# Mutating a nanobody against an AbiEii nucleotidyl transferase

How can a few antibody loops satisfy a surface that mixes exposed hydrophobic side chains with charges of both signs? Covering the former usually pays, while covering a charge without giving it a partner is costly. That is the problem posed by this site on an actinomycete AbiEii nucleotidyl transferase, the toxin of a type IV toxin-antitoxin system.

Target sequence: MDPLHEQAVKIGLAATQRFGFALAGGYAVQAHGFLTRRSEDVDLFTSTGGDFDAAVVAALEAYRQAGLTAETTMVNPGFARLLLTDADGHSVRVEMGVDWRAHPPVTLEIGPVLHPDDTVGNKVAALYSRAEVRDFVDVNAVLRSGRYSADDLTRLAANADPGFDTGMFSVALSALDRIPDQAIAYHGLSESEIDRLRGRFREWDESLSSRERPDGV

Starting nanobody: QVQLQESGGGLVQAGGSLRLSCAASGQTSSIANMGWFRQAPGKEREFVALIFLSTGITYYADSVQGRFTISRDNAETTVYLQMNSLKPEDTAVYYCAARSSGPYSRAESKYYWGQGTQVTVSS

Folding the sequences together gives this model.
Amino acid sequence: MDPLHEQAVKIGLAATQRFGFALAGGYAVQAHGFLTRRSEDVDLFTSTGGDFDAAVVAALEAYRQAGLTAETTMVNPGFARLLLTDADGHSVRVEMGVDWRAHPPVTLEIGPVLHPDDTVGNKVAALYSRAEVRDFVDVNAVLRSGRYSADDLTRLAANADPGFDTGMFSVALSALDRIPDQAIAYHGLSESEIDRLRGRFREWDESLSSRERPDGV
Amino acid sequence: QVQLQESGGGLVQAGGSLRLSCAASGQTSSIANMGWFRQAPGKEREFVALIFLSTGITYYADSVQGRFTISRDNAETTVYLQMNSLKPEDTAVYYCAARSSGPYSRAESKYYWGQGTQVTVSS
């Protein structure tokens, strides 16, 4: 992990522990060993919003006491984006948010981390909503790990999303047919790895079509 | 919050055409996809068409493939449904839907629905 990003995670989690924050997003996926890639953002999420503004203030104060420049660049109900800058001029975005979770966080060496089920469920939800190349690459890494079946991932995403519809998810999976191999190769996959990725998602989509096609929810 | 406003419904003879519009307002930057659903009396709501906003990729229900086209205005968060070769079976209330994305959008990662616009296709 980038040293500034690791500092941002450790300080942020320590400052917001009493507010129930845990590491989420790309670095939570990495912390659980599904893939290794640098994330652009540090994501810190809690399941309770009542003290959210106080948690943001606590994080800003802790970052400043550690010698970082820390400022909010976006504030919405239950969400804040911070920009941290170190003395060398390196910067990182920290996103703080309120988000639903099924399980309490697990404690790893870096601090509280979103439970693996919630971490992978969030990745499937991102694929469902956006159907972008990196969403397929990330969910493929989870499938390739053998730690979650396609049925497990469908269940986890459905549990996390009151609007989840299996037929609409099949539509999102079908978006992969419109993504050229070059776009996937950009993320470091070989030609044979791309073929296996397409096979995994095709098999998943076929398993969904043993149910009726999208009928609206 | 996102609000959706449909327009363009009406009465048309079989074989005719209609164009539906759906304008989104509010926190539209979080919208990841938009689409159309329809509900005939006594039936469940069914999917019609979807567009993913970042890629422009479109999908259609089998029953409308080749007859309906979803599109959008890049300058504004508005989607359109061009409905050609209309059949009496297309008679329904048509609902616009939008879905938010991203980790912070989990509190907003749900479908937003318009009030619906009636389409009636006479034989």
């Amino acid at each position: 992990m980038d040293p500034l990003h690791e500092q941002a995670v450790k300080i942020g989690l320590a400052a917001t522990q009493r507010f129930g924050f845990a590491l989420a997003g790309g670095y939570a996926v990495q912390a659980h060993g599904f893939l290794t890639r640098r994330s652009e953002d540090v994501d810190l999420f809690t399941s309770t919003g009542g003290d959210f503004d106080a948690a943001v203030v606590a994080a800003l104060e802790a970052y400043r006491q550690a010698g970082l420049t820390a400022e909010t660049t976006m504030v919405n109900p239950g969400f804040a984006r911070l920009l941290l800058t170190d003395a060398d001029g390196h910067s990182v975005r920290v996103e703080m948010g309120v988000d639903w979770r099924a399980h309490p966080p697990v404690t790893l060496e870096i601090g509280p981390v979103l439970h693996p089920d919630d971490t992978v469920g969030n990745k499937v939800a991102a694929l469902y909503s956006r159907a972008e190349v990196r969403d397929f690459v990330d969910v493929n890494a989870v499938l390739r790990s053998g730690r979650y079946s396609a049925d497990d991932l469908t269940r986890l995403a459905a549990n996390a999303d009151p609007g989840f519809d299996t037929g609409m998810f099949s539509v999102a999976l079908s978006a992969l047919d419109r993504i050229p191999d070059q776009a996937i190769a950009y993320h470091g996959l070989s030609e044979s790895e791309i073929d296996r990725l397409r096979g995994r998602f095709r098999e998943w989509d076929e398993s969904l079509s043993s149910r009726e096609r999208p009928d609206g929810v | 919050q996102v609000q959706l406003q449909e327009s363009g419904g009406g009465l048309v003879q079989a074989g005719g055409s209609l164009r539906l519009s759906c304008a989104a307002s509010g926190q539209t930057s979080s919208i990841a996809n938009m689409g159309w659903f329809r509900q005939a009396p006594g039936k469940e709501r069914e999917f019609v068409a979807l567009i993913f906003l970042s890629t422009g990729i479109t999908y259609y229900a089998d029953s409308v493939q080749g007859r309906f086209t979803i599109s959008r205005d890049n300058a504004e968060t508005t989607v359109y449904l061009q409905m050609n070769s209309l059949k009496p079976e297309d008679t329904a209330v048509y609902y616009c839907a939008a879905r938010s994305s991203g980790p912070y959008s989990r509190a907003e990662s749900k479908y937003y629905w318009g009030q619906g616009t009636q389409v009636t296709v006479s034989s």

All structures and outcomes here are computed predictions, and none comes from an assay. Each step mutates the current lead, the best design so far, and is compared with it. Numbering is sequential along each chain and follows no antibody scheme.

## A32P/R99V/S100D

Binder Ala32 in CDR1 rests against target Ser129 and Arg130. In CDR3, Arg99 lies against target Tyr128, hydrogen-bonds to Ser129 and forms a salt bridge with Asp161, while Ser100 grazes Ser129. What happens with proline, valine and aspartate, respectively?

The calculation strongly disfavors the trio and finds no reliable binding pose. Valine cannot reproduce arginine's polar bonds, a plausible cost, though any of the mutations could contribute.

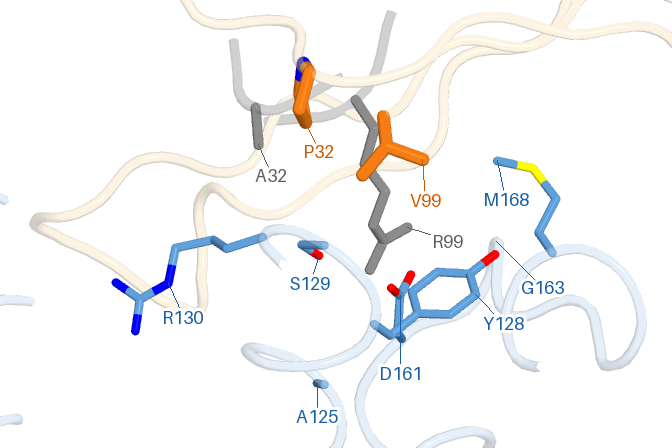
R99V and A32P near target Tyr128, Ser129, Arg130 and Asp161, with old side chains gray, new ones orange and target residues blue. Each close-up shows one of several predicted models, with close polar atoms joined by dashes; the text counts only contacts that most of the models share.

## G102R/P103R/Y104R

In CDR3, Pro103 touches target Phe45, while Gly102 and Tyr104 have no lasting partner. How do three arginines fare?

They are favored by the calculation and become the current lead. Arg102 lies against target Phe45 and Phe79 and pairs with Glu95. Arg103 meets target Trp100 and hydrogen-bonds to the Ala160 backbone, while Arg104 reaches Val98 and bonds to the Pro77 backbone. Long side chains with hydrogen-bonding tips seem to engage surface the loop had left unused.

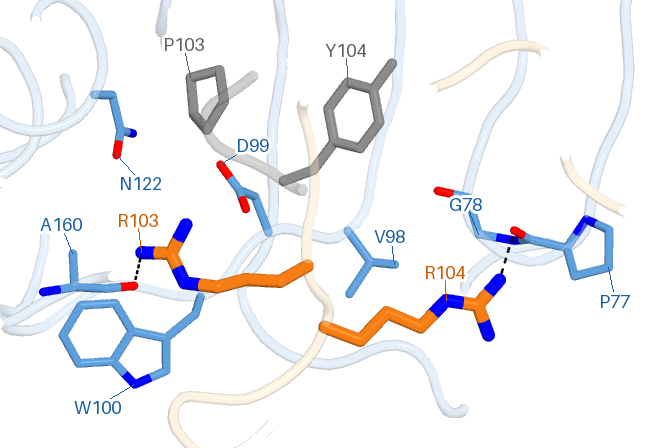
P103R and Y104R near target Pro77, Val98, Trp100 and Ala160, with the old binder overlaid on the new pose.

## L50E/S54A

In CDR2, Leu50 touches target Met168 and Ser54 hydrogen-bonds to target Glu132. What if they become glutamate and alanine?

The pair is strongly disfavored, and the complex cannot be modelled with confidence. A charge beside methionine and a missing hydroxyl are both possible causes.

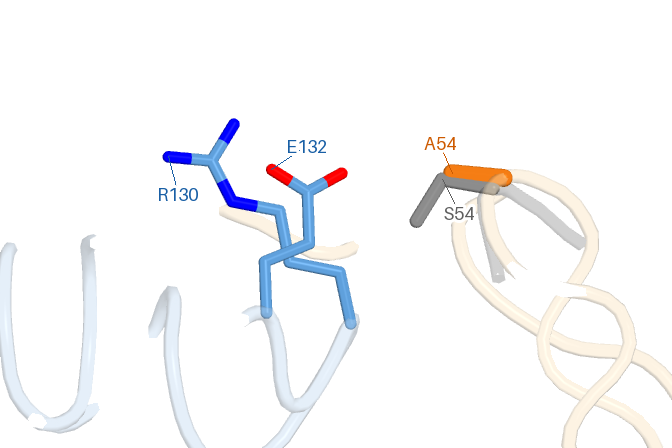
S54A near target Arg130 and Glu132, overlaid on the earlier pose.

## F52L/R99Y

Phe52 in CDR2 spans target Ser129, Arg130, Ala131 and Ala172, and binder Arg99 still pairs with target Asp161. What do leucine and tyrosine do in their places?

The calculation comes out heavily against them, leaving the pose uncertain. Leucine lacks the broad, flat ring and tyrosine lacks the charge, and either loss might matter.

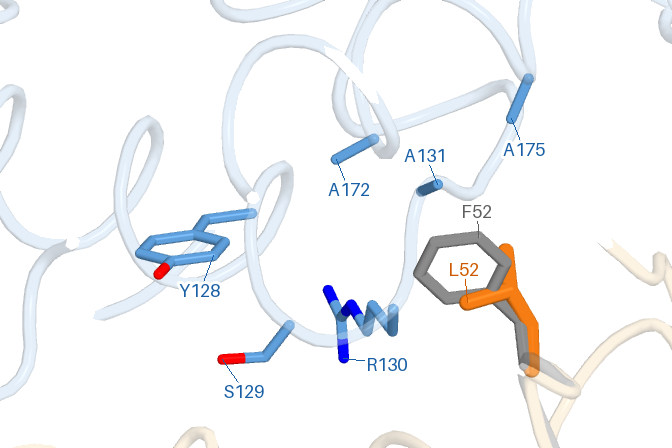
F52L near target Ser129, Arg130, Ala131 and Ala172, overlaid on the earlier pose.

## R103K/R106K

Both CDR3 arginines touch target Trp100, and Arg103 also bonds to the Ala160 backbone. Does it matter if lysines carry the charge?

Yes: the calculation favors the lysines, and both are carried forward. They retain those contacts, and the Lys103 backbone now hydrogen-bonds to target Asp99 and the Trp100 backbone. Binder Arg102 gains contact with Asp99 but loses its bridge to Glu95. Slimmer side chains may let the loop settle closer.

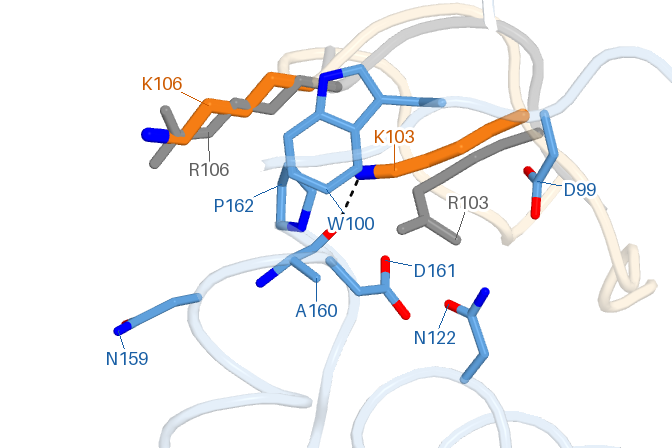
R103K and R106K near target Asp99, Trp100 and Ala160.

## S105R

Ser105 in CDR3 only brushes target Trp100. What does another arginine bring?

It is disfavored, so serine stays. Arg105 reaches target Val98, but binder Arg102 leaves Phe45 and Phe79, and binder Ser29 loses a hydrogen bond to target Asn76. The new contact appears to come at the price of shifting the loop.

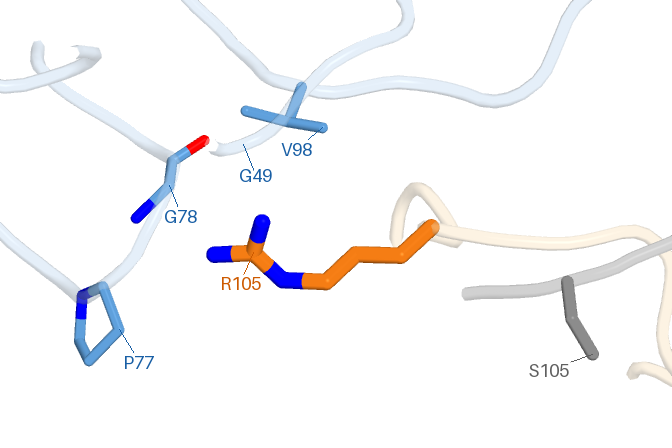
S105R near target Pro77, Gly78 and Val98, with the old binder overlaid on the new pose.

## A32F/F52L

Binder Ala32 and Phe52 both meet target Ser129, and Phe52 extends across Arg130, Ala131 and Ala172. What follows from a ring at 32 and leucine at 52?

The combination is strongly disfavored and yields no dependable pose. Crowding at 32, lost coverage at 52, or both could be responsible.

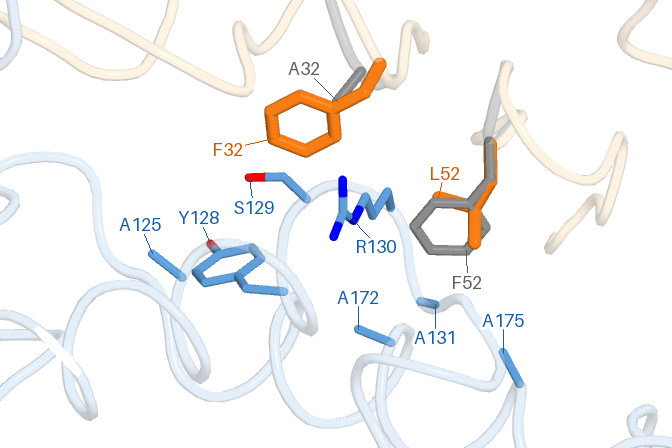
F52L and A32F near target Ser129, Arg130 and Ala172, overlaid on the earlier pose.

## I57E/R99W

Ile57 in CDR2 leans on target Arg178, while binder Arg99 engages target Tyr128, Ser129 and Asp161. How are glutamate at 57 and tryptophan at 99 received?

The calculation disfavors them by a wide margin, with no convincing placement of the nanobody. Glutamate might pair with Arg178 in principle, but tryptophan is bulky and offers Asp161 no countercharge. Their effects cannot be separated.

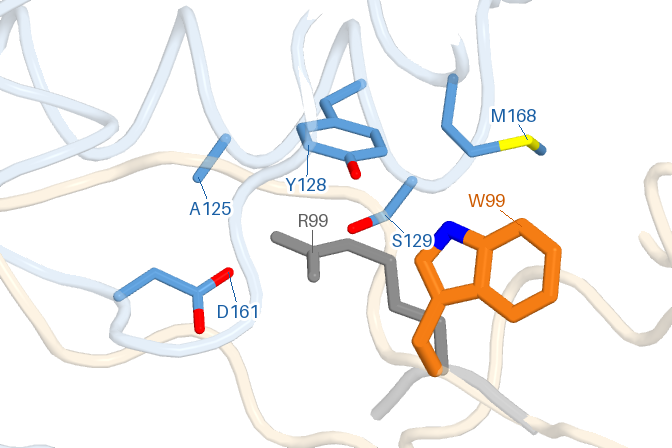
R99W near target Tyr128, Ser129 and Asp161, overlaid on the earlier pose.

## S54N/T55R

Binder Ser54 hydrogen-bonds to target Glu132, which neighboring Thr55 just skims. What do asparagine and arginine make of this acidic spot?

They are strongly disfavored. Asn54 keeps the hydrogen bond, but Arg55 finds no lasting partner, and binder Arg102 loses touch with target Phe45 and Asp99. A nearby opposite charge does not guarantee a salt bridge, and the local contacts leave the size of the drop unexplained.

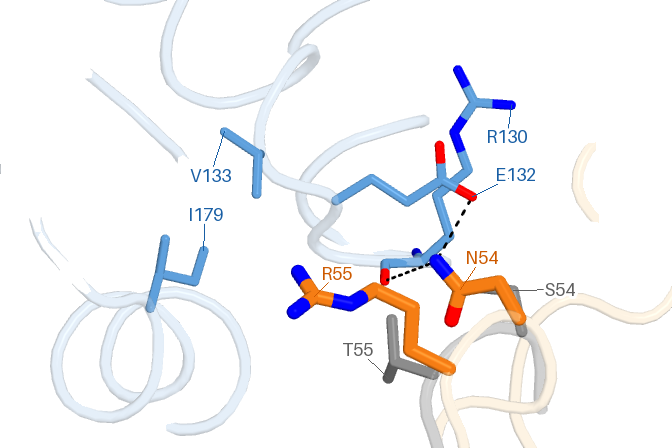
S54N and T55R near target Arg130 and Glu132.

## S29F/K110R

Ser29 in CDR1 hydrogen-bonds to target Asn76. Lys110 in CDR3 lies against target Asp161 and bonds to it through its own backbone. How do phenylalanine and arginine compare?

The calculation favors them, making this the current lead. Phe29 covers target Met74, Asn76 and Phe79, while Arg110 stays against Asp161 without the backbone bond. Binder Arg102 also shifts, bonding to the target backbone at Gly78 and Val98. A ring plausibly suits this largely hydrophobic patch, although the gain belongs to the pair.

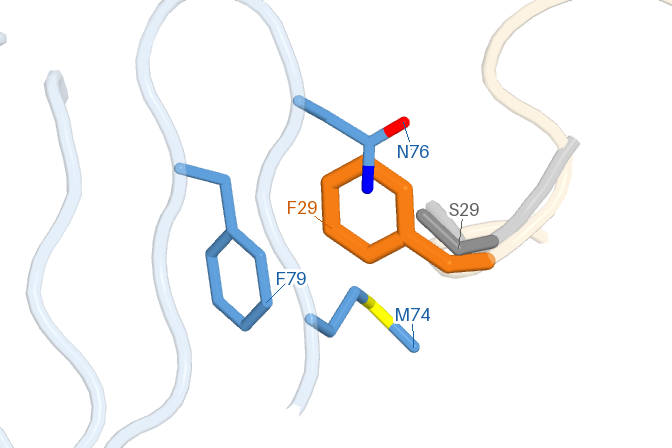
S29F near target Met74, Asn76 and Phe79.

## F29W/L50P/Y111P

Binder Phe29 now covers that patch. Leu50 lightly touches target Met168 and Val171, and Tyr111 in CDR3 grazes Tyr128, Gly163 and Met168. What comes of tryptophan at 29 and prolines at the other two?

The set is disfavored. Trp29 keeps target Asn76 and Phe79 but misses Met74, Pro50 meets Met168, and Pro111 makes no sustained contact. Binder Arg99 trades its bond to Ser129 for bonds to Tyr128 and the Gly163 backbone. The prolines may strain the binder's backbone, so tryptophan cannot be singled out.

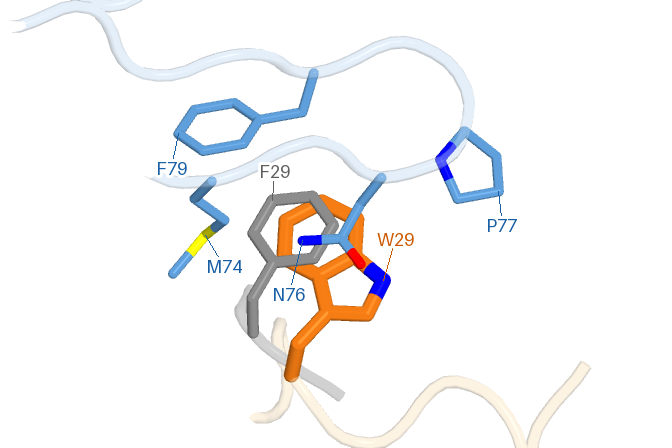
F29W near target Met74, Asn76, Pro77 and Phe79.

## N33S/R99I/K106P

Asn33 in CDR1 bonds to the target's Ser129 backbone, binder Arg99 bridges to Asp161, and Lys106 rests on Trp100. Where do serine, isoleucine and proline take the design?

It is heavily disfavored by the calculation. Ser33 still bonds to Ser129 and Pro106 still touches Trp100. Ile99 fits against Tyr128, Ser129 and Met168 but forms neither the hydrogen bond nor the salt bridge. Binder Arg102 also loses a salt bridge to target Asp99, so missing polar links are a likely cost.

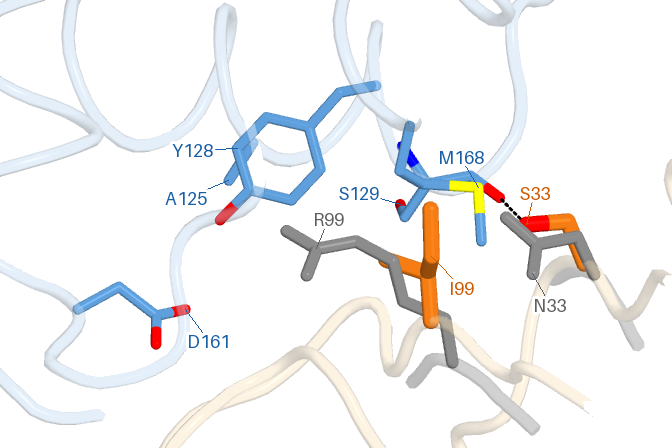
R99I and N33S near target Tyr128, Ser129, Asp161 and Met168.

## T55E/A107S

Binder Thr55 skims target Ala131 and Glu132, and Ala107 in CDR3 skims Pro162. Do glutamate and serine make a difference at such marginal positions?

They do, and the calculation strongly disfavors them. Glu55 has no stable partner and Ser107 remains marginal, so the contacts explain little. Repulsion from Glu132 is conceivable, but the variant with arginine at 55 also fares badly, which argues against a simple charge rule.

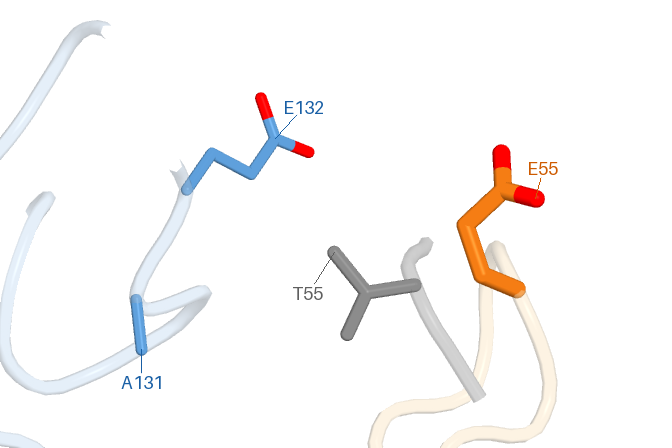
T55E near target Ala131 and Glu132.

## A32L/F52L

Binder Ala32 and Phe52 share target Ser129 and Arg130, with the ring also reaching Ala131 and Ala172. What about leucine at both?

This is strongly disfavored, and no trustworthy pose emerges. Every variant with F52L behaves this way, suggesting that the ring matters, though the mutation is never tested alone.

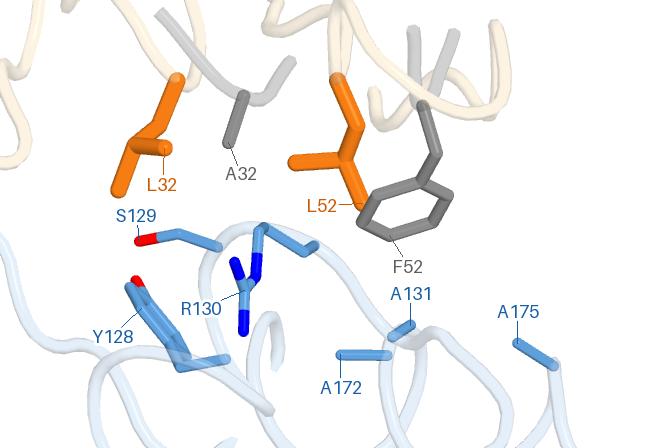
F52L and A32L near target Ser129, Arg130, Ala131 and Ala172, overlaid on the earlier pose.

## R102V

Binder Arg102 touches target Phe79, bonds to the Gly78 and Val98 backbones, and forms a salt bridge with Asp99. What does valine do here?

The calculation disfavors it. Val102 touches only Asp99, and binder Phe29 slips away from target Met74. This single mutation suggests that arginine's reach, its polar tip or both support the interface.

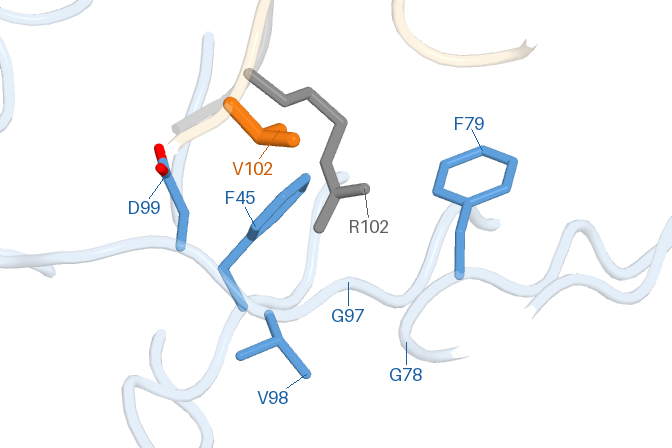
R102V near target Gly78, Phe79, Val98 and Asp99.

## R99I/R102F

Binder Arg99 pairs with target Asp161, and binder Arg102 with target Asp99. How does the design respond to isoleucine and phenylalanine?

The double mutation is strongly disfavored. Ile99 meets target Tyr128, Ser129 and Met168, and Phe102 meets Phe45, Phe79 and Asp99, but both salt bridges vanish. Hydrophobic contact apparently does not compensate for leaving those acids without their arginines.

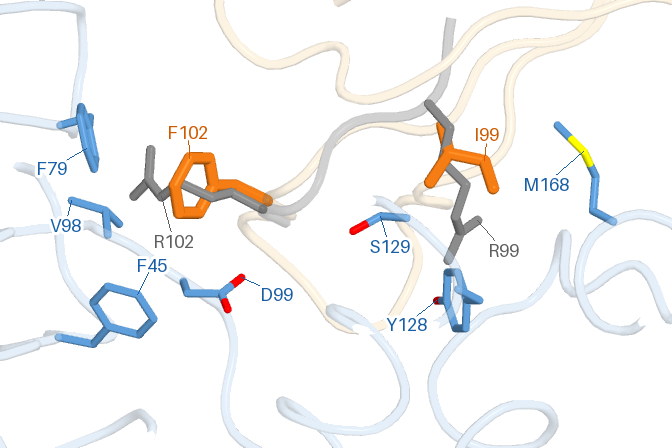
R102F and R99I near target Phe45, Phe79, Asp99, Tyr128 and Met168.

## S101L

Ser101 in CDR3 makes only glancing contact with target Ser129. What changes with leucine?

Leucine is favored by the calculation and joins the current lead. It nestles against target Ala126 and Arg130, probably covering nonpolar surface that serine leaves open. Binder Tyr59 gains contact with target Arg178, and Arg102 returns to Phase while giving up its bonds to the target backbone.

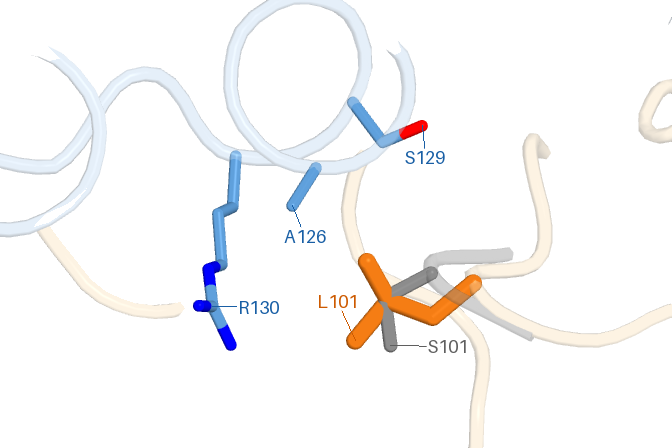
S101L near target Ala126, Ser129 and Arg130.

## What does this target want from a binder?

The best design carries S29F/S101L/G102R/P103K/Y104R/R106K/K110R. The calculation strongly favors it over the start and models its interface with confidence.

Final nanobody: QVQLQESGGGLVQAGGSLRLSCAASGQTFSIANMGWFRQAPGKEREFVALIFLSTGITYYADSVQGRFTISRDNAETTVYLQMNSLKPEDTAVYYCAARSLRKRSKAESRYYWGQGTQVTVSS

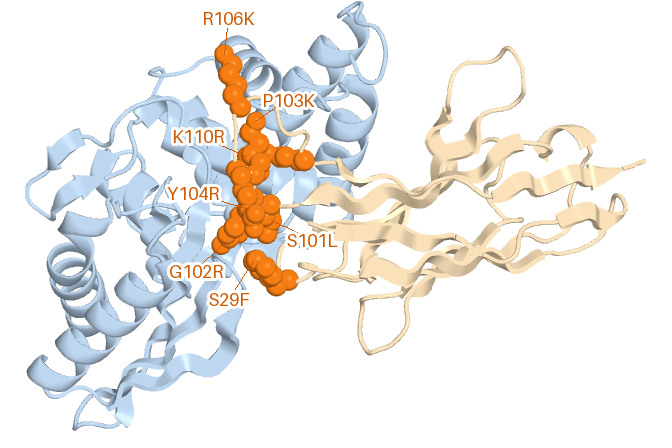
The whole final complex, with the target pale blue, the binder pale orange and side chains that differ from the start shown as orange spheres.

The predictions favor keeping the original center: binder Arg99 paired with target Asp161, Phe52 across Ser129 to Ala131 and Ala172, a small Ala32, and hydrogen bonds from Asn33 and Ser54. Binder Phe37 and Phe47 cover target Met168, while Ile57, Thr58 and Tyr59 engage the helix from Val171 to Arg178.

Around that center, they favor Phe29 against target Phe79, Leu101 against Ala126 and Arg130, and long basic side chains in CDR3. Arg102 sits by target Phe45, Phe79 and Asp99, Lys103 and Lys106 by Trp100, and Arg110 by Asp161.

They disfavor valine at 102 and arginine at 105, each tested alone. Replacing Arg99 or Phe52, enlarging Ala32 and placing either charge at 55 also look best avoided, although those mutations appear only in combinations.